Designing a nanobody against a DUF3846 protein

The target is a DUF3846 domain-containing protein from Priestia aryabhattai.

Target sequence: MLKVIIVEPNEMPYVREIGDGLYCMRKIVGGYIECVNLGIGLTLVCNEEGKLNGLPPNRIVGGDVIAGTFFLTKREANTGDFVDLSELEIEMLMNDFCEFVIGR

Starting nanobody, numbered sequentially along the chain: EVQLVESGGGLVQTGGSLRLSCTASGSISSFDTIGWYRQVPGTQYELVAGITKSDRTAYEDSVKGRFTISRDNAKNTLYLQMNSLKPEDTGMYYCAGINLRYATDSWGQGTQVTVSS

Here is the predicted structure of the unmutated complex.
């Protein structure tokens, strides 16, 4: 299980524990996943073809629009394994996406 | 590109104090979050204290009440006041921040803190 931050279009972010398998991640984003490295081990996981599949615009990250639901997670630097966000990391990140809503 | 440079590390006895500084080459307020990370060799980086763009602060439980993070936007400097230091606080301390708009991070080179018994 992974503790992550889920960000849905036009919604406040929320914390959730998800399965750490690829199947669970694909269900969350609604398709094949794309990982965007945000630095400091922080990783954004979104739908690889979200814009092509017409998913709703969500947030602007990395100078680009992320379409559809995405989640924030952490990857261990040496192994690349997905790991839990710490409580401190969650506290720091939760407000970054509350006021950054595109559309609707 | 904002560059970060730490200073203020050193050797101190248990119970002592140090103040770390992190000076940004540009606007430190451009970071969505910025904080202090520490690492003992062979371990993962650990976020010790952080501050958000809206000045919310957060601390790891083991340092609460002993460490204080602050930011001076006019001087483009982040501080960590470390009081009541313990040997377990020993490590390399890094200033690091995230800019979500550009999907980038910035890291300093680190400053060593060593707490002797």

All structures and binding effects described here are computed predictions, and none has been measured.

1. Q: Do lysine in place of Arg56, aspartate in place of Tyr59 and serine in place of Asp105 together improve the starting nanobody?

A: No, predicted binding stays about the same. In CDR2, Lys56 trades a salt bridge with target Glu91 for contact with Asn95, while position 59 still only grazes Leu88. In CDR3, Ser105 loses the hydrogen bond to target Ile40, though binder Ala96 now meets that residue. Gains and losses may cancel.

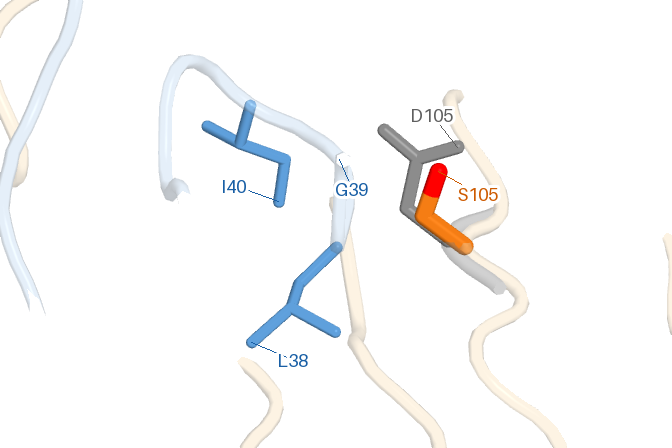
Serine in place of Asp105 near Leu38, Gly39 and Ile40, with the old side chain gray, the new one orange and target residues blue. In every panel, a dashed line is a polar contact in that particular model; the text counts only contacts that most of the models share.

2. Q: With alanine in place of Arg101, the variant binds about as well as the current lead, still the starting design. True or false?

A: True, as modelled. This CDR3 residue hydrogen-bonds to target Gly62 and Gly63 backbone to backbone, which alanine does too.

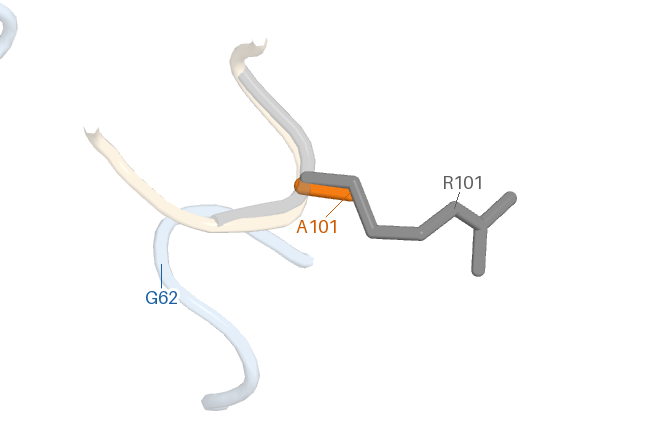
Alanine in place of Arg101, beside target Gly62.

3. Q: What is the expected effect of phenylalanine in place of Ala58, isoleucine in place of Leu100 and arginine in place of Thr104?

A: Little change in predicted binding. Phe58 in CDR2 adds contact with target Met92, but binder Thr52 loses it. Ile100 in CDR3 keeps target Phe97 and exchanges Leu38 and Asp96 for Val61 and Phe100. Position 104 remains peripheral. The packing seems merely rearranged.

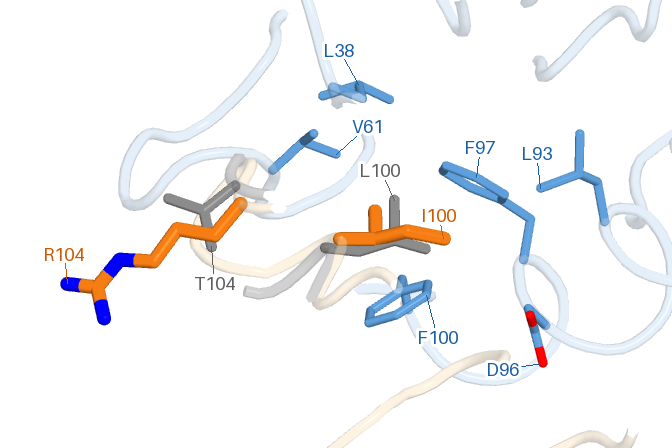
Isoleucine in place of Leu100 and arginine in place of Thr104, near target Leu38, Val61, Phe97 and Phe100.

4. Q: Does threonine in place of Arg101 strengthen binding?

A: No, the prediction is about the same. Both backbone bonds to target Gly62 and Gly63 survive again, suggesting that the side chain matters little in this design.

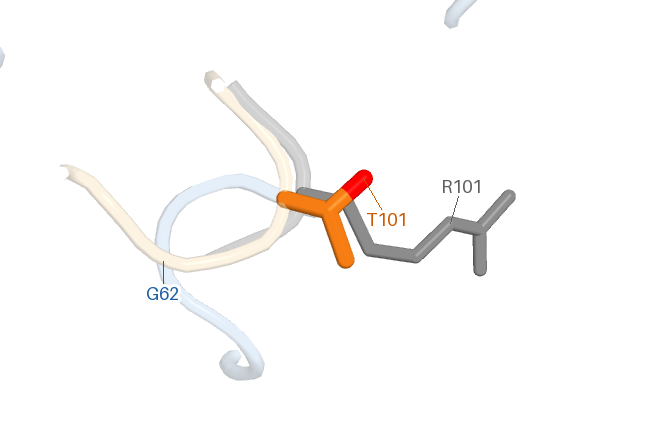
Threonine in place of Arg101, beside target Gly62.

5. Q: Methionine in place of Thr52 leaves binding about equal. True or false?

A: True, by prediction. The longer CDR2 side chain keeps target Met92 and reaches Asn95, but binder Ala58 loses contact with Leu88, perhaps offsetting the gain.

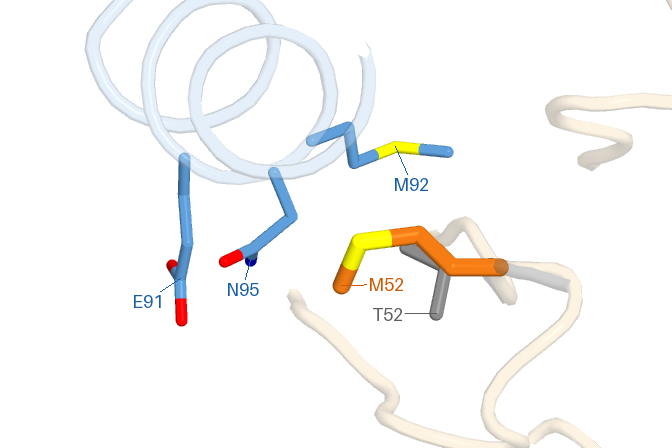
Methionine in place of Thr52, near target Glu91, Met92 and Asn95.

6. Q: What should follow from arginine in place of Gly50, serine in place of Gly97 and isoleucine in place of Tyr102?

A: Binding is expected to weaken. Originally, Gly50 in CDR2 grazes target Met92, while in CDR3 Gly97 has no consistent partner and Tyr102 brushes Gly62. The variant cannot be placed reliably on the target. Replacing glycines may crowd or distort the loops, but no single swap can be blamed.

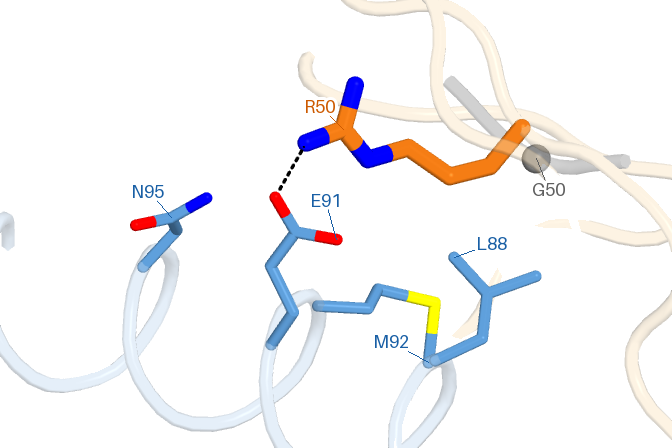
Arginine in place of Gly50, near target Leu88, Glu91, Met92 and Asn95.

7. Q: Does leucine in place of Ile98 make the nanobody bind better?

A: Yes, predicted binding goes up. This CDR3 residue keeps target Ile40 and adds Leu38. Branching farther from the backbone may let leucine fit this hydrophobic patch better in this design. The variant becomes the current lead.

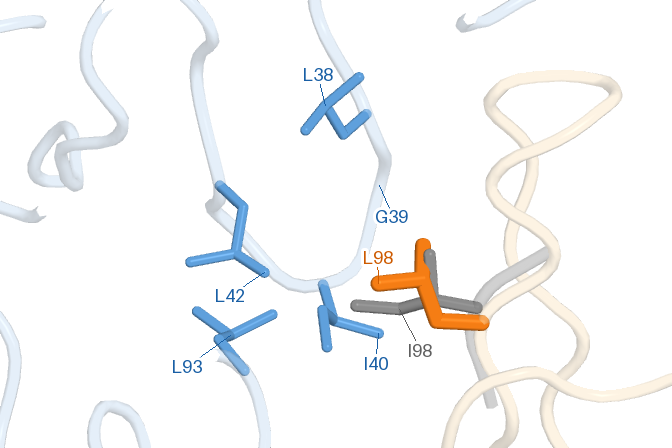
Leucine in place of Ile98, near target Leu38, Ile40, Leu42 and Leu93.

8. Q: With tryptophan in place of Tyr102, the variant matches the current lead. True or false?

A: True, they are predicted to bind about equally. Tyrosine skims target Gly62, whereas tryptophan rests against Gly63, a contact that apparently adds little.

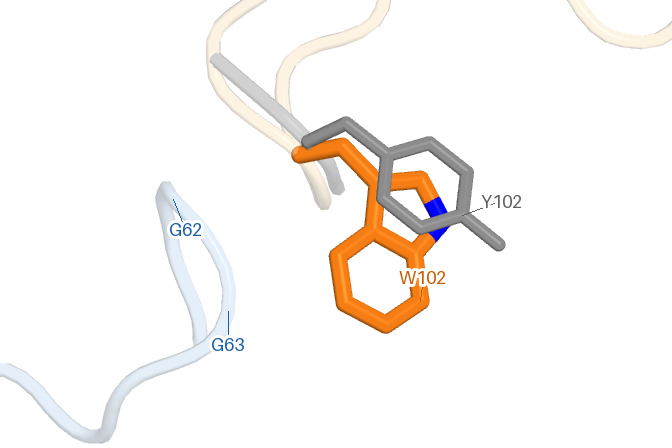
Tryptophan in place of Tyr102, near target Gly62 and Gly63.

9. Q: What is the expected effect of phenylalanine in place of Ile34, serine in place of Gly50 and phenylalanine in place of Leu98?

A: Predicted binding drops sharply. In the current lead, Ile34 in CDR1 and Gly50 lie at the fringe of target Met92, and Leu98 sits against Leu38 and Ile40. No dependable complex emerges for the variant. Added bulk is a plausible cause, though the swaps cannot be separated.

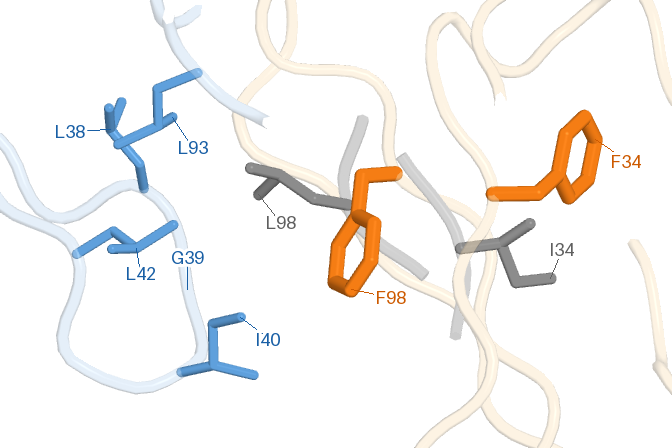
Phenylalanine in place of both Leu98 and Ile34, with target Leu38, Ile40, Leu42 and Leu93.

10. Q: Does leucine in place of Arg56 improve binding?

A: Yes, the model favors it. In the current lead, Arg56 contacts target Asn95 and no longer makes its salt bridge. Leucine lies against both Glu91 and Asn95, and binder Thr52 and Ser54 gain hydrogen bonds to Asn95. The shorter side chain may let CDR2 settle against this helix. The swap is carried forward.

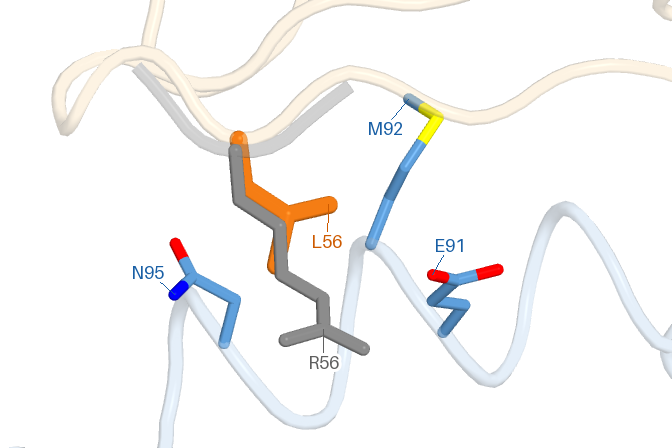
Leucine in place of Arg56, near target Glu91, Met92 and Asn95.

11. Q: Tyrosine in place of Leu98 leaves binding about equal. True or false?

A: False; the variant is predicted to bind worse. Leucine here touches target Leu38 and Gly39. Tyrosine instead reaches Ile40, Leu42 and Leu93 and hydrogen-bonds to Asp96, while binder Ala58 loses Met92. The new contacts do not explain the decline, but a large, polar-tipped ring may suit this patch poorly.

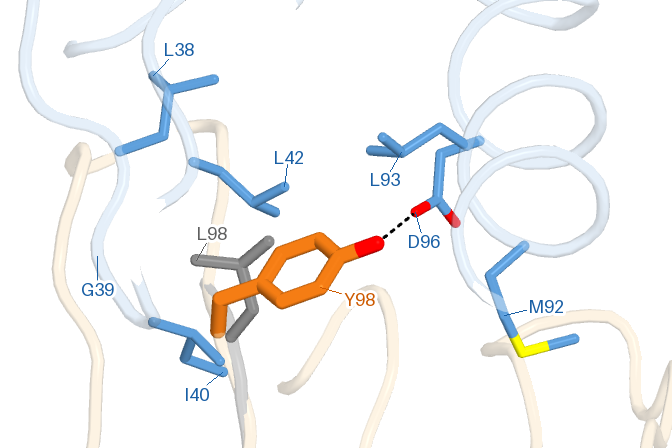
Tyrosine in place of Leu98, near target Leu38, Ile40, Leu42, Leu93 and Asp96.

12. Q: What should follow from alanine in place of Thr52, glutamine in place of Tyr59 and serine in place of Leu100?

A: Binding is expected to be far weaker, and the variant has no trustworthy bound structure. Alanine lacks the hydroxyl of Thr52, which hydrogen-bonds to target Asn95, and serine cannot match the packing of Leu100 against Leu38 and Phe97. Tyr59 only brushes target Leu88. Each swap's share is unknown.

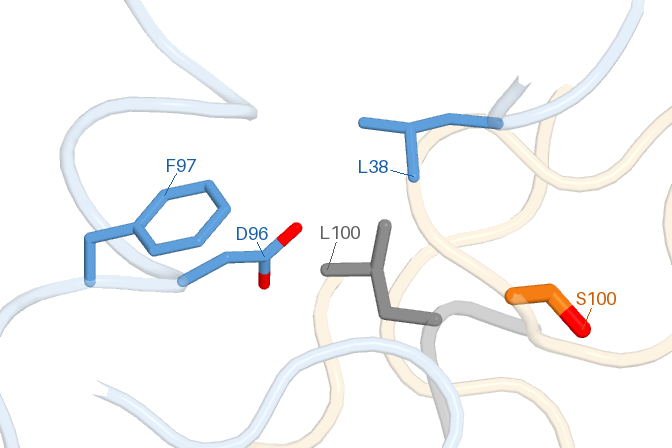
Serine in place of Leu100, near target Leu38, Asp96 and Phe97.

13. Q: Does glycine in place of Ala58 strengthen binding?

A: Yes, predicted binding rises, and this becomes the current lead. Packing against target Leu88, Glu91 and Met92 fades to a light touch, while binder Thr33 gains a hydrogen bond to Asp96. The binder may reseat slightly, but simple crowding is a doubtful explanation, since the Phe58 variant was tolerated.

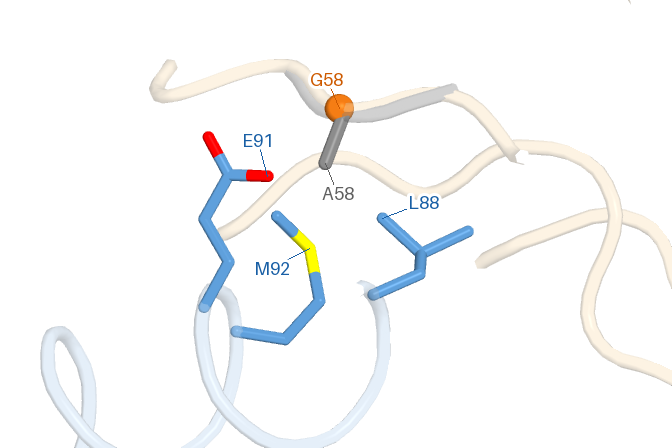
Glycine in place of Ala58, near target Leu88, Glu91 and Met92.

14. Q: With tryptophan in place of Gly50, the variant matches the current lead. True or false?

A: False; its modelled binding is far worse. Where glycine grazes target Met92, the ring presses on Leu88, Glu91 and Met92. Binder Thr52 loses Met92 and its hydrogen bond to Asn95, and framework Gln44 loses its bond to Glu76. Despite new contacts elsewhere, the ring probably wedges the helix away from CDR2.

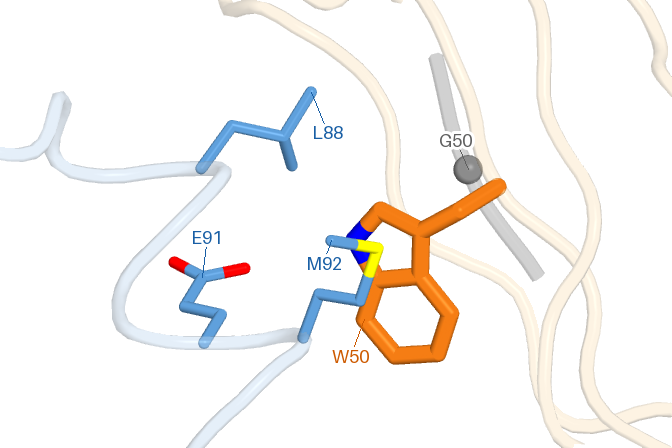
Tryptophan in place of Gly50, near target Leu88, Glu91 and Met92.

15. Q: What is the expected effect of asparagine in place of Asp32, arginine in place of Lys53 and asparagine in place of Ser54?

A: They are expected to enhance binding, and all are kept. Asn32 in CDR1 removes a negative charge near target Asp96 and hydrogen-bonds to the backbone of Gly103. Unlike the unengaged lysine, Arg53 in CDR2 bonds to the backbones of target Gly103 and Arg104. Asn54 preserves the bond to Asn95. Gripping the target's tail may outweigh contacts lost elsewhere, though no swap earns credit alone.

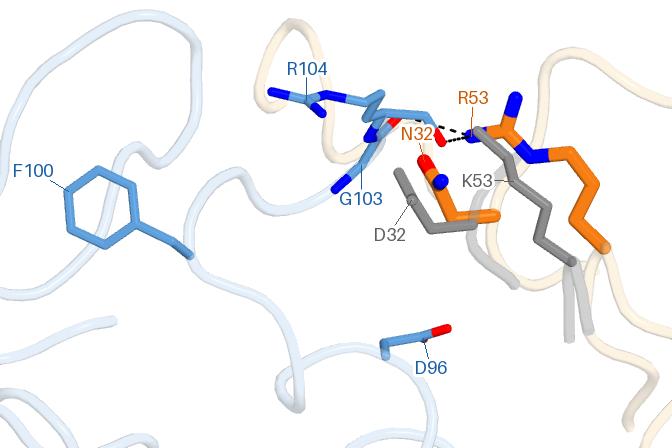
Asparagine in place of Asp32 and arginine in place of Lys53, near target Asp96, Gly103 and Arg104.

16. Q: Does aspartate in place of Arg101 improve binding?

A: No, predicted binding falls. Arginine now rests on target Gly103, whereas aspartate makes a backbone bond to Gly63. Binder Asn32, Arg53 and Leu100 each lose a contact with the tail. Since alanine and threonine were tolerated earlier, the cause may be the negative charge or arginine's new supporting role.

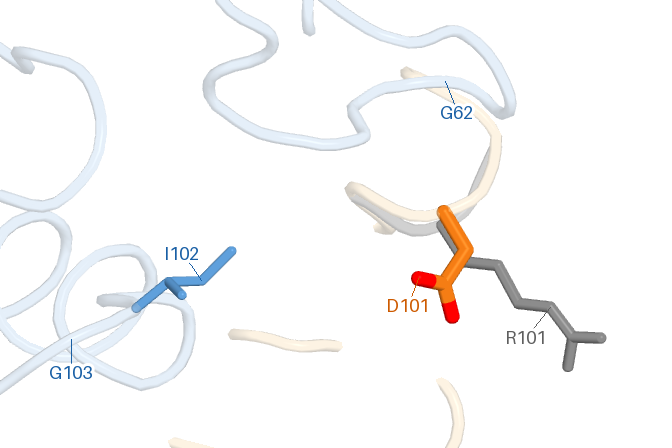
Aspartate in place of Arg101, near target Gly62, Ile102 and Gly103.

17. Q: Isoleucine in place of Leu98 leaves binding about equal. True or false?

A: True, as computed. Both residues contact target Gly39 and Ile40, so leucine's earlier advantage seems to depend on its surroundings. Leu98 stays.

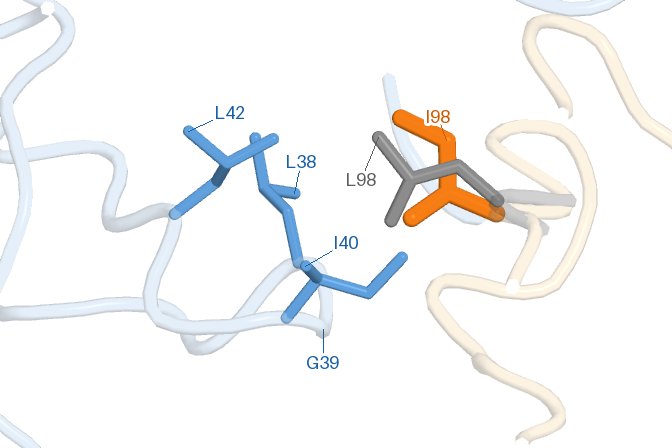
Isoleucine in place of Leu98, near target Leu38, Gly39, Ile40 and Leu42.

The best design is variant 15, predicted to bind far better than the start. It carries the swaps to Asn32, Arg53, Asn54, Leu56, Gly58 and Leu98.

Final sequence: EVQLVESGGGLVQTGGSLRLSCTASGSISSFNTIGWYRQVPGTQYELVAGITRNDLTGYEDSVKGRFTISRDNAKNTLYLQMNSLKPEDTGMYYCAGLNLRYATDSWGQGTQVTVSS

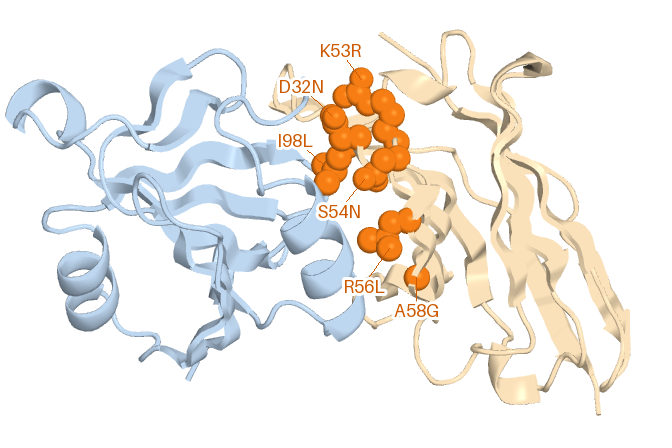
The final complex, with the target pale blue, the binder pale orange and side chains that differ from the start as orange spheres.

The predictions favor nonpolar cover for target Leu38, Ile40 and Phe97: leucine or isoleucine at binder positions 98 and 100, supported by framework Tyr37 and Trp107 at Ile40. Along the target helix from Leu88 to Asp96, they favor glycine at binder positions 50 and 58, leucine at 56 beside Thr52, and polar partners such as Asn54 for target Asn95 and Thr33 for Asp96. The backbone of the target's tail appears to suit hydrogen-bond donors such as binder Asn32 and Arg53.

They disfavor bulk at binder position 50, aromatic rings at 98 and aspartate at 101 and, less certainly, a small polar residue at 100. Extra contacts alone do not reliably improve predicted binding.